Nanobody variants against human Enhancer of rudimentary homolog

Target, Enhancer of rudimentary homolog: SHTILLVQPTKRPEGRTYADYESVNECMEGVCKMYEEHLKRMNPNSPSITYDISQLFDFIDDLADLSCLVYRADTQTYQPYNKDWIKEKIYVLLRRQAQQAGK

Starting nanobody (numbered sequentially, not by an antibody scheme): EVQLVESGGGVVQPGGSLRLSCAASGFTFSKSFMSWVRQAPGKGPEWVSSIFPSKNTTLYADSVKGRFTISRDNSKNTLYLQMNSLRPEDTALYYCARDAFTPTSWGGPIYRAHSSQGTLVTVSS

The predicted pose of the binder on its target:
Amino acid sequence: SHTILLVQPTKRPEGRTYADYESVNECMEGVCKMYEEHLKRMNPNSPSITYDISQLFDFIDDLADLSCLVYRADTQTYQPYNKDWIKEKIYVLLRRQAQQAGK
Amino acid sequence: EVQLVESGGGVVQPGGSLRLSCAASGFTFSKSFMSWVRQAPGKGPEWVSSIFPSKNTTLYADSVKGRFTISRDNSKNTLYLQMNSLRPEDTALYYCARDAFTPTSWGGPIYRAHSSQGTLVTVSS
């Protein structure tokens, strides 16, 4: 389903931005990539980035707002979801991917 | 150094209950995602349940929903698994794990779980 991510980094509304994705899973990957870009800006000389999911979730908690709108074909509307839902979907995605990679 | 010590396993009849504990040290427990994983004889590891660090968000495998309850006490650095209505199929070595995922330029995450010896649960008539 088409998914729109809404980001407000600080309390200042001028910083609001959005991005759109073809699916919920791609949106969740997009949230992870947003954090990874943040880490690249903080560590520009590092050739690679690693982090724990707790660091990602702290980053999400520090955003003034993070939500997404998921298109529902049956109602032809977008359903809103908050930070807690987003964090859960990210965990499930990463858990599933880690299971396929073993250990 | 991360250390996890499981306890509370034993032999119990079908329909019985057990409470597993996992004492954690060497990391910031209150900020960590924690899981229970089990391994039955002759099978690979099976994820059982997970709990988020600061919110009461819990996740369960379908095979244990309604029977098992994961919980944590951040003041004691201890993770729990309350197991009710136990079945012979629940017989396994149970271990706790500190969940960690290390994404690699979105080619997929590397799971970094720290776990130890586990505690044996045997459900037999």
């Amino acid at each position: 389903s088409h998914t729109i991510l809404l980001v407000q980094p600080t309390k200042r509304p001028e910083g609001r931005t959005y991005a759109d994705y073809e699916s919920v899973n791609e949106c969740m990957e997009g949230v992870c990539k947003m954090y990874e870009e943040h880490l690249k800006r903080m560590n520009p000389n590092s050739p690679s980035i690693t982090y724990d999911i707790s660091q990602l979730f702290d980053f999400i908690d520090d955003l003034a707002d993070l939500s997404c709108l998921v298109y529902r074909a049956d109602t032809q509307t977008y359903q809103p979801y908050n930070k807690d839902w987003i964090k859960e979907k990210i965990y499930v995605l990463l858990r599933r991917q880690a299971q396929q990679a073993g250990k | 150094e991360v250390q996890l010590v499981e306890s509370g396993g034993g032999v119990v009849q079908p329909g019985g209950s057990l409470r597993l504990s996992c004492a954690a040290s060497g990391f910031t427990f209150s900020k960590s995602f924690m899981s229970w994983v089990r391994q039955a004889p002759g099978k690979g590891p099976e994820w059982v349940s997970s709990i988020f660090p600061s919110k009461n968000t819990t996740l369960y495998a379908d095979s244990v929903k309604g029977r098992f309850t994961i919980s944590r006490d951040n003041s004691k650095n201890t993770l729990y698994l309350q197991m009710n209505s136990l079945r012979p199929e629940d017989t396994a070595l149970y271990y706790c794990a500190r969940d960690a995922f290390t994404p690699t330029s979105w080619g997929g995450p590397i799971y970094r779980a720290h776990s130890s010896q586990g505690t044996l649960v045997t459900v037999s008539s």

All structures and outcomes came from comparing computed predictions, and none was measured.

1. Once Phe101Leu/Thr102Ile/Trp106Asp was in the sequence, predicted affinity was higher, and this variant became the parent. The starting nanobody had no reliable placement on the target. Now Leu101, in the CDR3 loop, paired its backbone with target Ile53 and rested against target Ile53, Tyr91, Leu94 and Arg95. Ile102 only grazed target Thr50 and Tyr51, as Asp106 did target Ser48. Leucine plausibly suited that largely nonpolar patch, but the three changes were not separated.

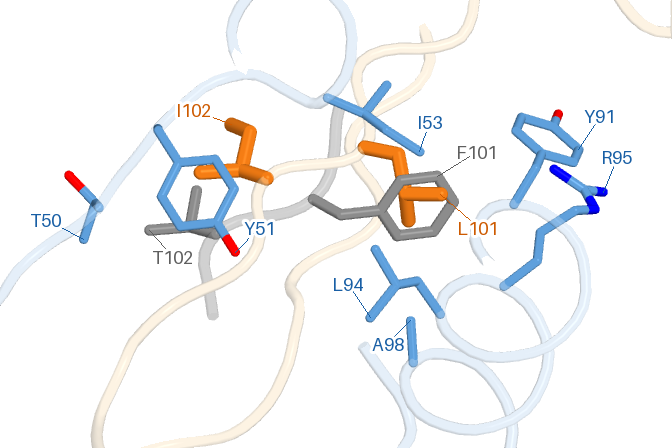
Phe101Leu and Thr102Ile, with old side chains gray, new ones orange, and target residues including Ile53, Tyr91 and Leu94 blue. These views use one predicted model apiece and draw its polar contacts as dashes; the description keeps to bonds found in a majority of the models.

2. The Phe33Trp/Ser105Tyr/Gly108Asp variant's predicted affinity sank far below the parent's. Phe33 had lain against target Ile53, Ser54, Phe57 and Tyr91, Ser105 had hydrogen-bonded to the backbone of target Ile49, and Gly108 had made no lasting contact. The variant could not be placed with confidence. Larger rings may have crowded either contact site, though no single change could be blamed.

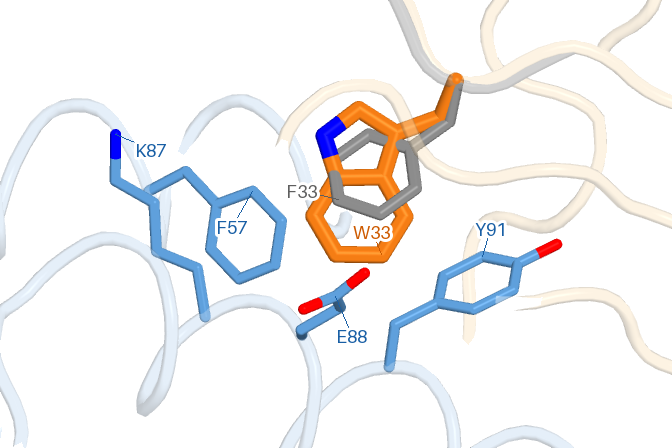
Phe33Trp near target Phe57, Lys87, Glu88 and Tyr91, with the parent laid onto the new pose.

3. Tyr111Trp appeared to have no effect on modelled binding, and the parent was kept. Both rings leaned on target Arg95, but tryptophan lacked tyrosine's hydrogen bond to it. Salt bridges from binder Asp99 to target Arg95 and from binder Lys55 to target Asp84 also disappeared, without evident net cost.

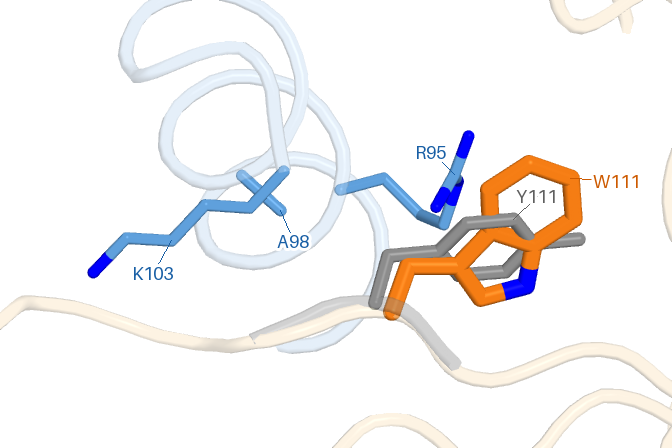
Tyr111Trp beside target Arg95, Ala98 and Lys103.

4. With Ala113Gln in place, computed affinity was much higher, and the change was carried forward. Neither residue made a persistent contact with the target. Elsewhere, binder Ser50 switched its hydrogen bond from target Tyr91 to Arg95, while binder Pro103 and Tyr111 gained contacts with target Ile53 and Gln99, respectively. Glutamine may have influenced how CDR3 sat, but the contacts did not explain so large a gain.

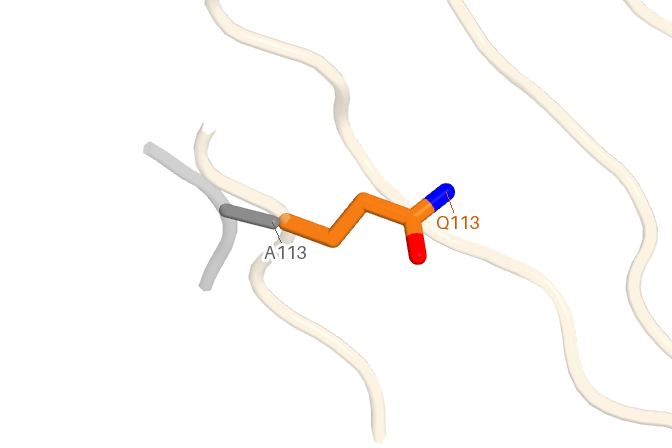
Ala113Gln, with no target residue close enough to be drawn.

5. The Phe33Ile/Ser54Asp/Ile102Val variant's expected affinity fell below the parent's. Ile33 kept phenylalanine's contacts with target Phe57 and Tyr91 but no longer reached target Ile53. Binder position 54 stayed clear of the target, and position 102 remained marginal. Binder Asp99 also lost its hydrogen bond to target Tyr91. Poorer coverage of the hydrophobic patch by a smaller side chain at 33 was one possible cause, untested alone.

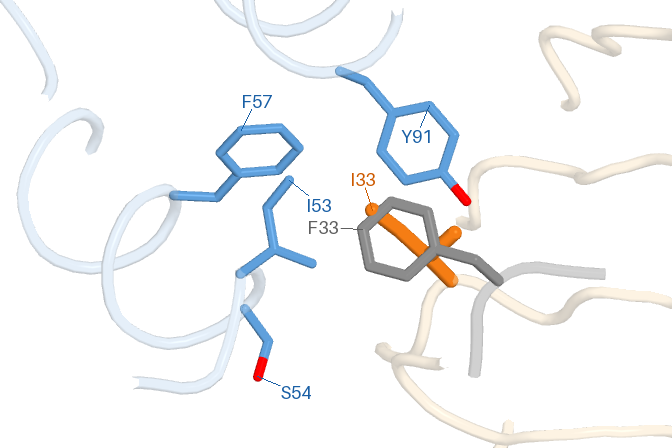
Phe33Ile among target Ile53, Ser54, Phe57 and Tyr91.

6. Phe33Asn/Ser35Asn/Ile102Met appeared to impair predicted binding severely. In the parent, Phe33 had covered target Ile53, Phe57 and Tyr91, whereas Ser35 and Ile102 had only brushed the target. No dependable complex emerged for the variant. A small polar amide would be a poor substitute for a ring on that nonpolar surface, although the other changes may have contributed.

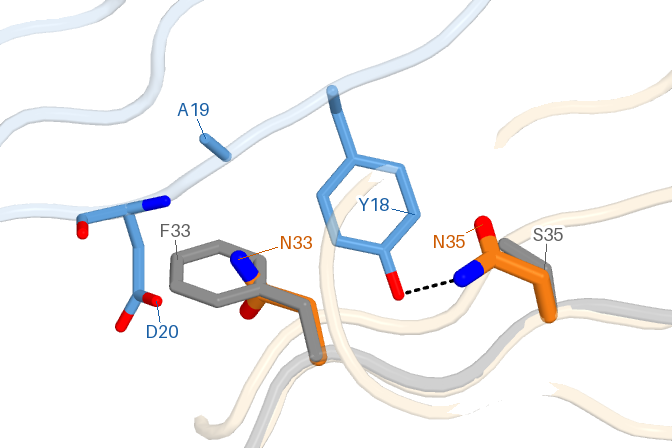
Phe33Asn and Ser35Asn near target Tyr18, Ala19 and Asp20, with the parent superimposed on the new pose.

7. Once Tyr111Leu was introduced, predicted affinity was essentially unchanged, and the parent stayed. Leucine still lay against target Arg95, but gave up tyrosine's contact with target Gln99 and its backbone hydrogen bond with target Lys103. Binder Asp99 gained a salt bridge to target Arg95. An aromatic ring therefore seemed unnecessary at 111.

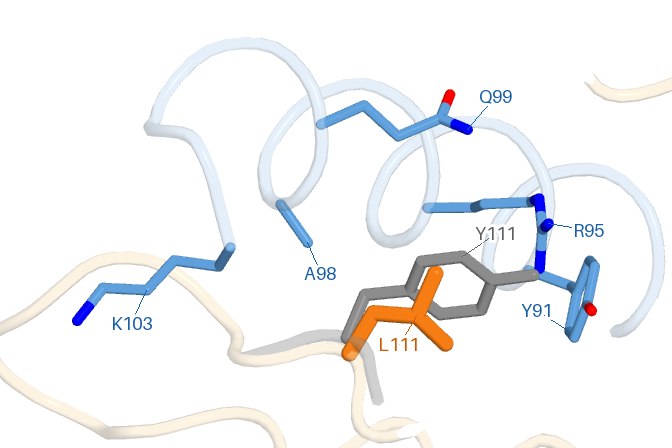
Tyr111Leu with target residues including Arg95, Gln99 and Lys103.

8. The Phe52Val variant's computed affinity dropped below the parent's. Phe52, in CDR2, had spanned target Phe57, Lys87, Glu88 and Tyr91, and valine reached only Phe57. Binder Phe33 also lost contact with target Phe57. The short, branched side chain presumably could not bridge these helical residues as a broad ring did.

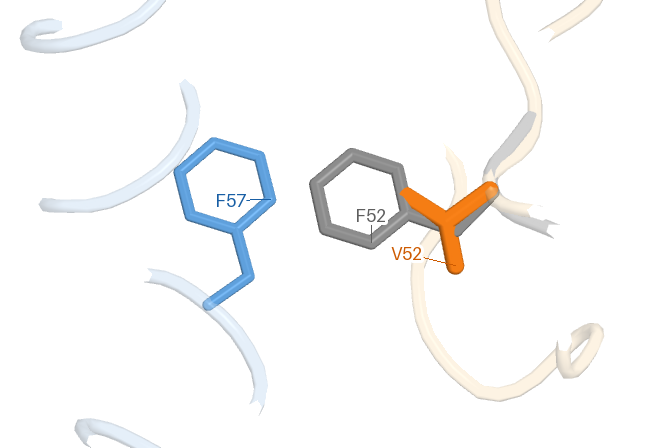
Phe52Val beside target Phe57, with the parent laid onto the new pose.

9. Pro109Leu/Ile110Ser appeared to weaken modelled binding. Leu109 retained proline's contacts with target Leu94, Gln97 and Ala98 and added a hydrogen bond from its backbone to target Lys103. Position 110 lost a glancing contact with target Ala98. Further along the loop, binder Pro103 came away from target Asp52 and Ile53. Losing proline's rigidity or isoleucine's bulk may have altered the loop's shape.

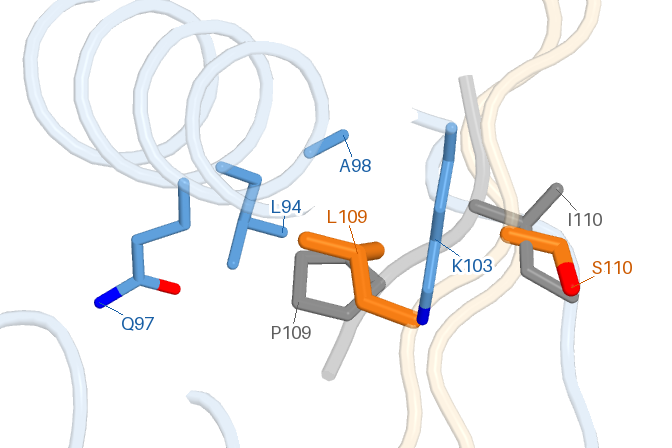
Pro109Leu and Ile110Ser near target Leu94, Gln97, Ala98 and Lys103.

10. With Thr104Arg in the sequence, expected affinity was much lower. Arginine touched target Thr50 just as threonine had, while binder Pro103 lost target Ile53 and binder Tyr111 lost target Gln99. The local contact did not account for the size of the drop. Threonine favors an extended backbone, so it may have helped this stretch run alongside the target loop.

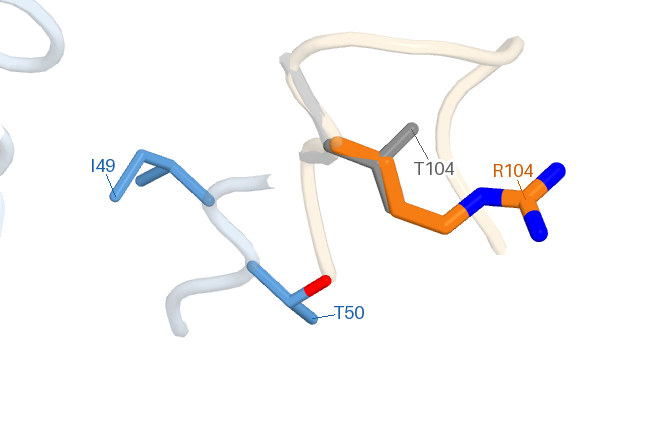
Thr104Arg beside target Ile49 and Thr50.

11. The Ala100Arg/Tyr111Leu variant's predicted affinity rose above the parent's, and both changes were carried forward. Ala100 had made no lasting contact, whereas Arg100 formed a salt bridge with target Asp52. Leu111 behaved as in variant 7, resting on target Arg95 while binder Asp99 gained its salt bridge to that residue. Since Tyr111Leu alone had been neutral in the same parent, the gain likely came from the long, positive arginine reaching the target's carboxylate.

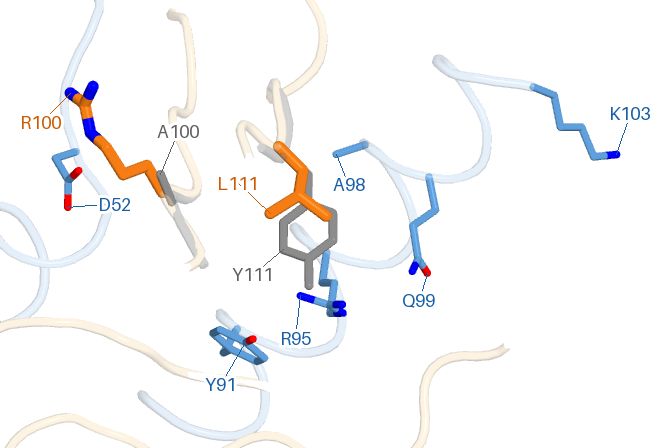
Ala100Arg and Tyr111Leu with target residues including Asp52, Tyr91 and Arg95.

12. Phe52Met probably impaired predicted binding, though the result was uncertain, and it was not kept. Methionine held on to target Phe57, Glu88 and Tyr91 but lost target Lys87, and binder Leu59 parted from target Tyr91. Together with the valine result, this suggested that the site preferred a flat aromatic ring to a merely hydrophobic side chain.

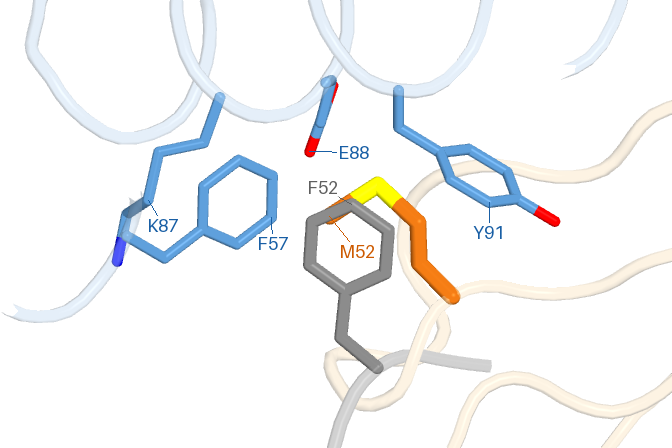
Phe52Met among target Phe57, Lys87, Glu88 and Tyr91.

13. Once Pro109Tyr was present, computed affinity was far lower. Proline had nestled against target Leu94, Gln97 and Ala98, but tyrosine touched only target Lys103. Binder Pro103 lost its backbone pairing with target Tyr51, and binder Asp99 lost its salt bridge to target Arg95. The ring was perhaps too large for proline's place on the helix and unsettled the rest of CDR3.

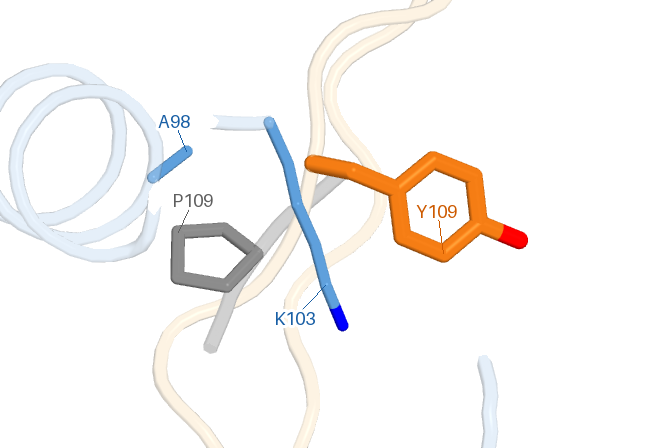
Pro109Tyr near target Ala98 and Lys103, with the parent superimposed on the new pose.

14. The Leu101Asn/Pro103Phe variant's modelled affinity fell far below the parent's. Asn101 stayed paired with target Ile53 and added a backbone hydrogen bond to target Asp52, but lost leucine's contacts with target Tyr91, Leu94 and Arg95. Phe103 kept target Tyr51 and Leu94 while losing Asp52 and Ile53. The salt bridge from binder Arg100 also broke. Reduced nonpolar packing was a plausible cause, with either change potentially responsible.

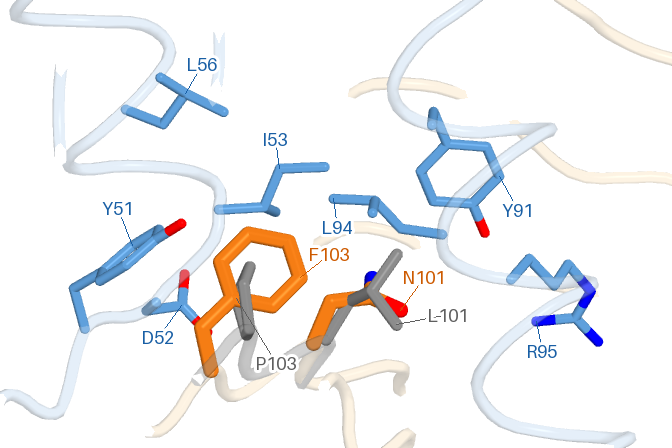
Leu101Asn and Pro103Phe with target residues including Tyr51, Ile53, Tyr91 and Leu94.

15. Pro103Val appeared to leave predicted binding about the same, and the parent was retained. Valine preserved the backbone hydrogen bond and packing with target Tyr51 but shed proline's contacts with target Asp52, Ile53 and Leu94. Those contacts thus seemed dispensable, which pointed to the polar Asn101 or the bulk of Phe103 as the difficulty in variant 14.

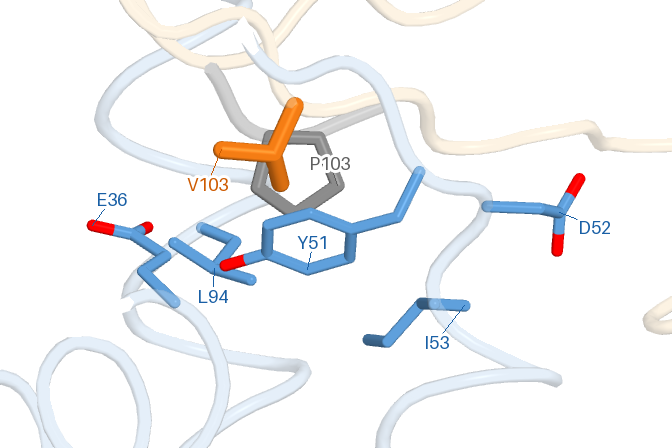
Pro103Val with target residues including Tyr51, Asp52, Ile53 and Leu94.

16. With Ser35Asp/Ile102Thr/Ser105Lys in place, expected affinity was much lower. Ser105 had hydrogen-bonded to the backbone of target Ile49, while Ser35 had skimmed target Arg95 and Ile102 had skimmed target Thr50 and Tyr51. The variant had no trustworthy binding arrangement. Lysine may have been unable to mimic serine's short-range hydrogen bond, or aspartate may have put a charge in a sheltered spot, but neither was tested alone.

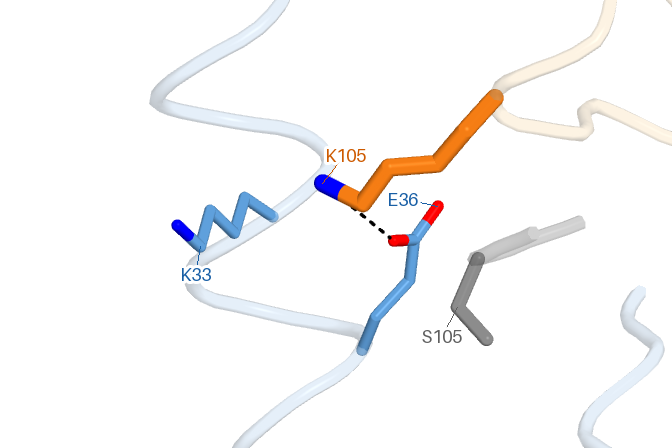
Ser105Lys near target Lys33 and Glu36, with the parent laid onto the new pose.

The best design overall was variant 11, carrying Ala100Arg/Phe101Leu/Thr102Ile/Trp106Asp/Tyr111Leu/Ala113Gln. It had a confidently modelled interface and was predicted to bind far better than the starting nanobody.

Final sequence: EVQLVESGGGVVQPGGSLRLSCAASGFTFSKSFMSWVRQAPGKGPEWVSSIFPSKNTTLYADSVKGRFTISRDNSKNTLYLQMNSLRPEDTALYYCARDRLIPTSDGGPILRQHSSQGTLVTVSS

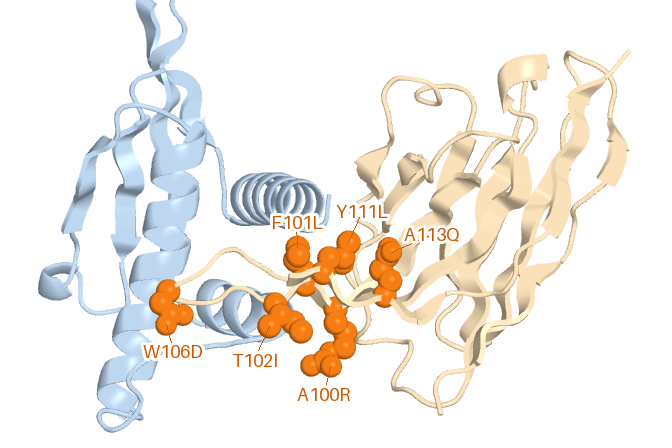
The final complex, with the target pale blue, the binder pale orange, and side chains that differ from the start as orange spheres.

The predictions favored a binder that covered the target's helical patch of Ile53, Phe57, Tyr91 and Leu94 with nonpolar side chains: phenylalanine at binder positions 33 and 52, leucine at 101 and a compact proline at 109. Single changes supported the choices at 52 and 109, while the evidence at 33 and 101 came only from combined changes. Around this patch, binder Arg100 paired with target Asp52, and binder Asp99 with target Tyr91 and Arg95. The backbone at binder positions 101, 103 and 105 hydrogen-bonded to target Ile53, Tyr51 and Ile49, with small polar residues at binder 104 and 105. Binder Gln113 was strongly favored despite making no steady contact, and there was latitude for valine at 103 and for leucine, tyrosine or tryptophan at 111.

In the binder, the predictions argued against losing the ring at 52, or placing arginine at 104 or tyrosine at 109. Less directly, they also disfavored polar residues at 33 or 101 and large side chains at 105.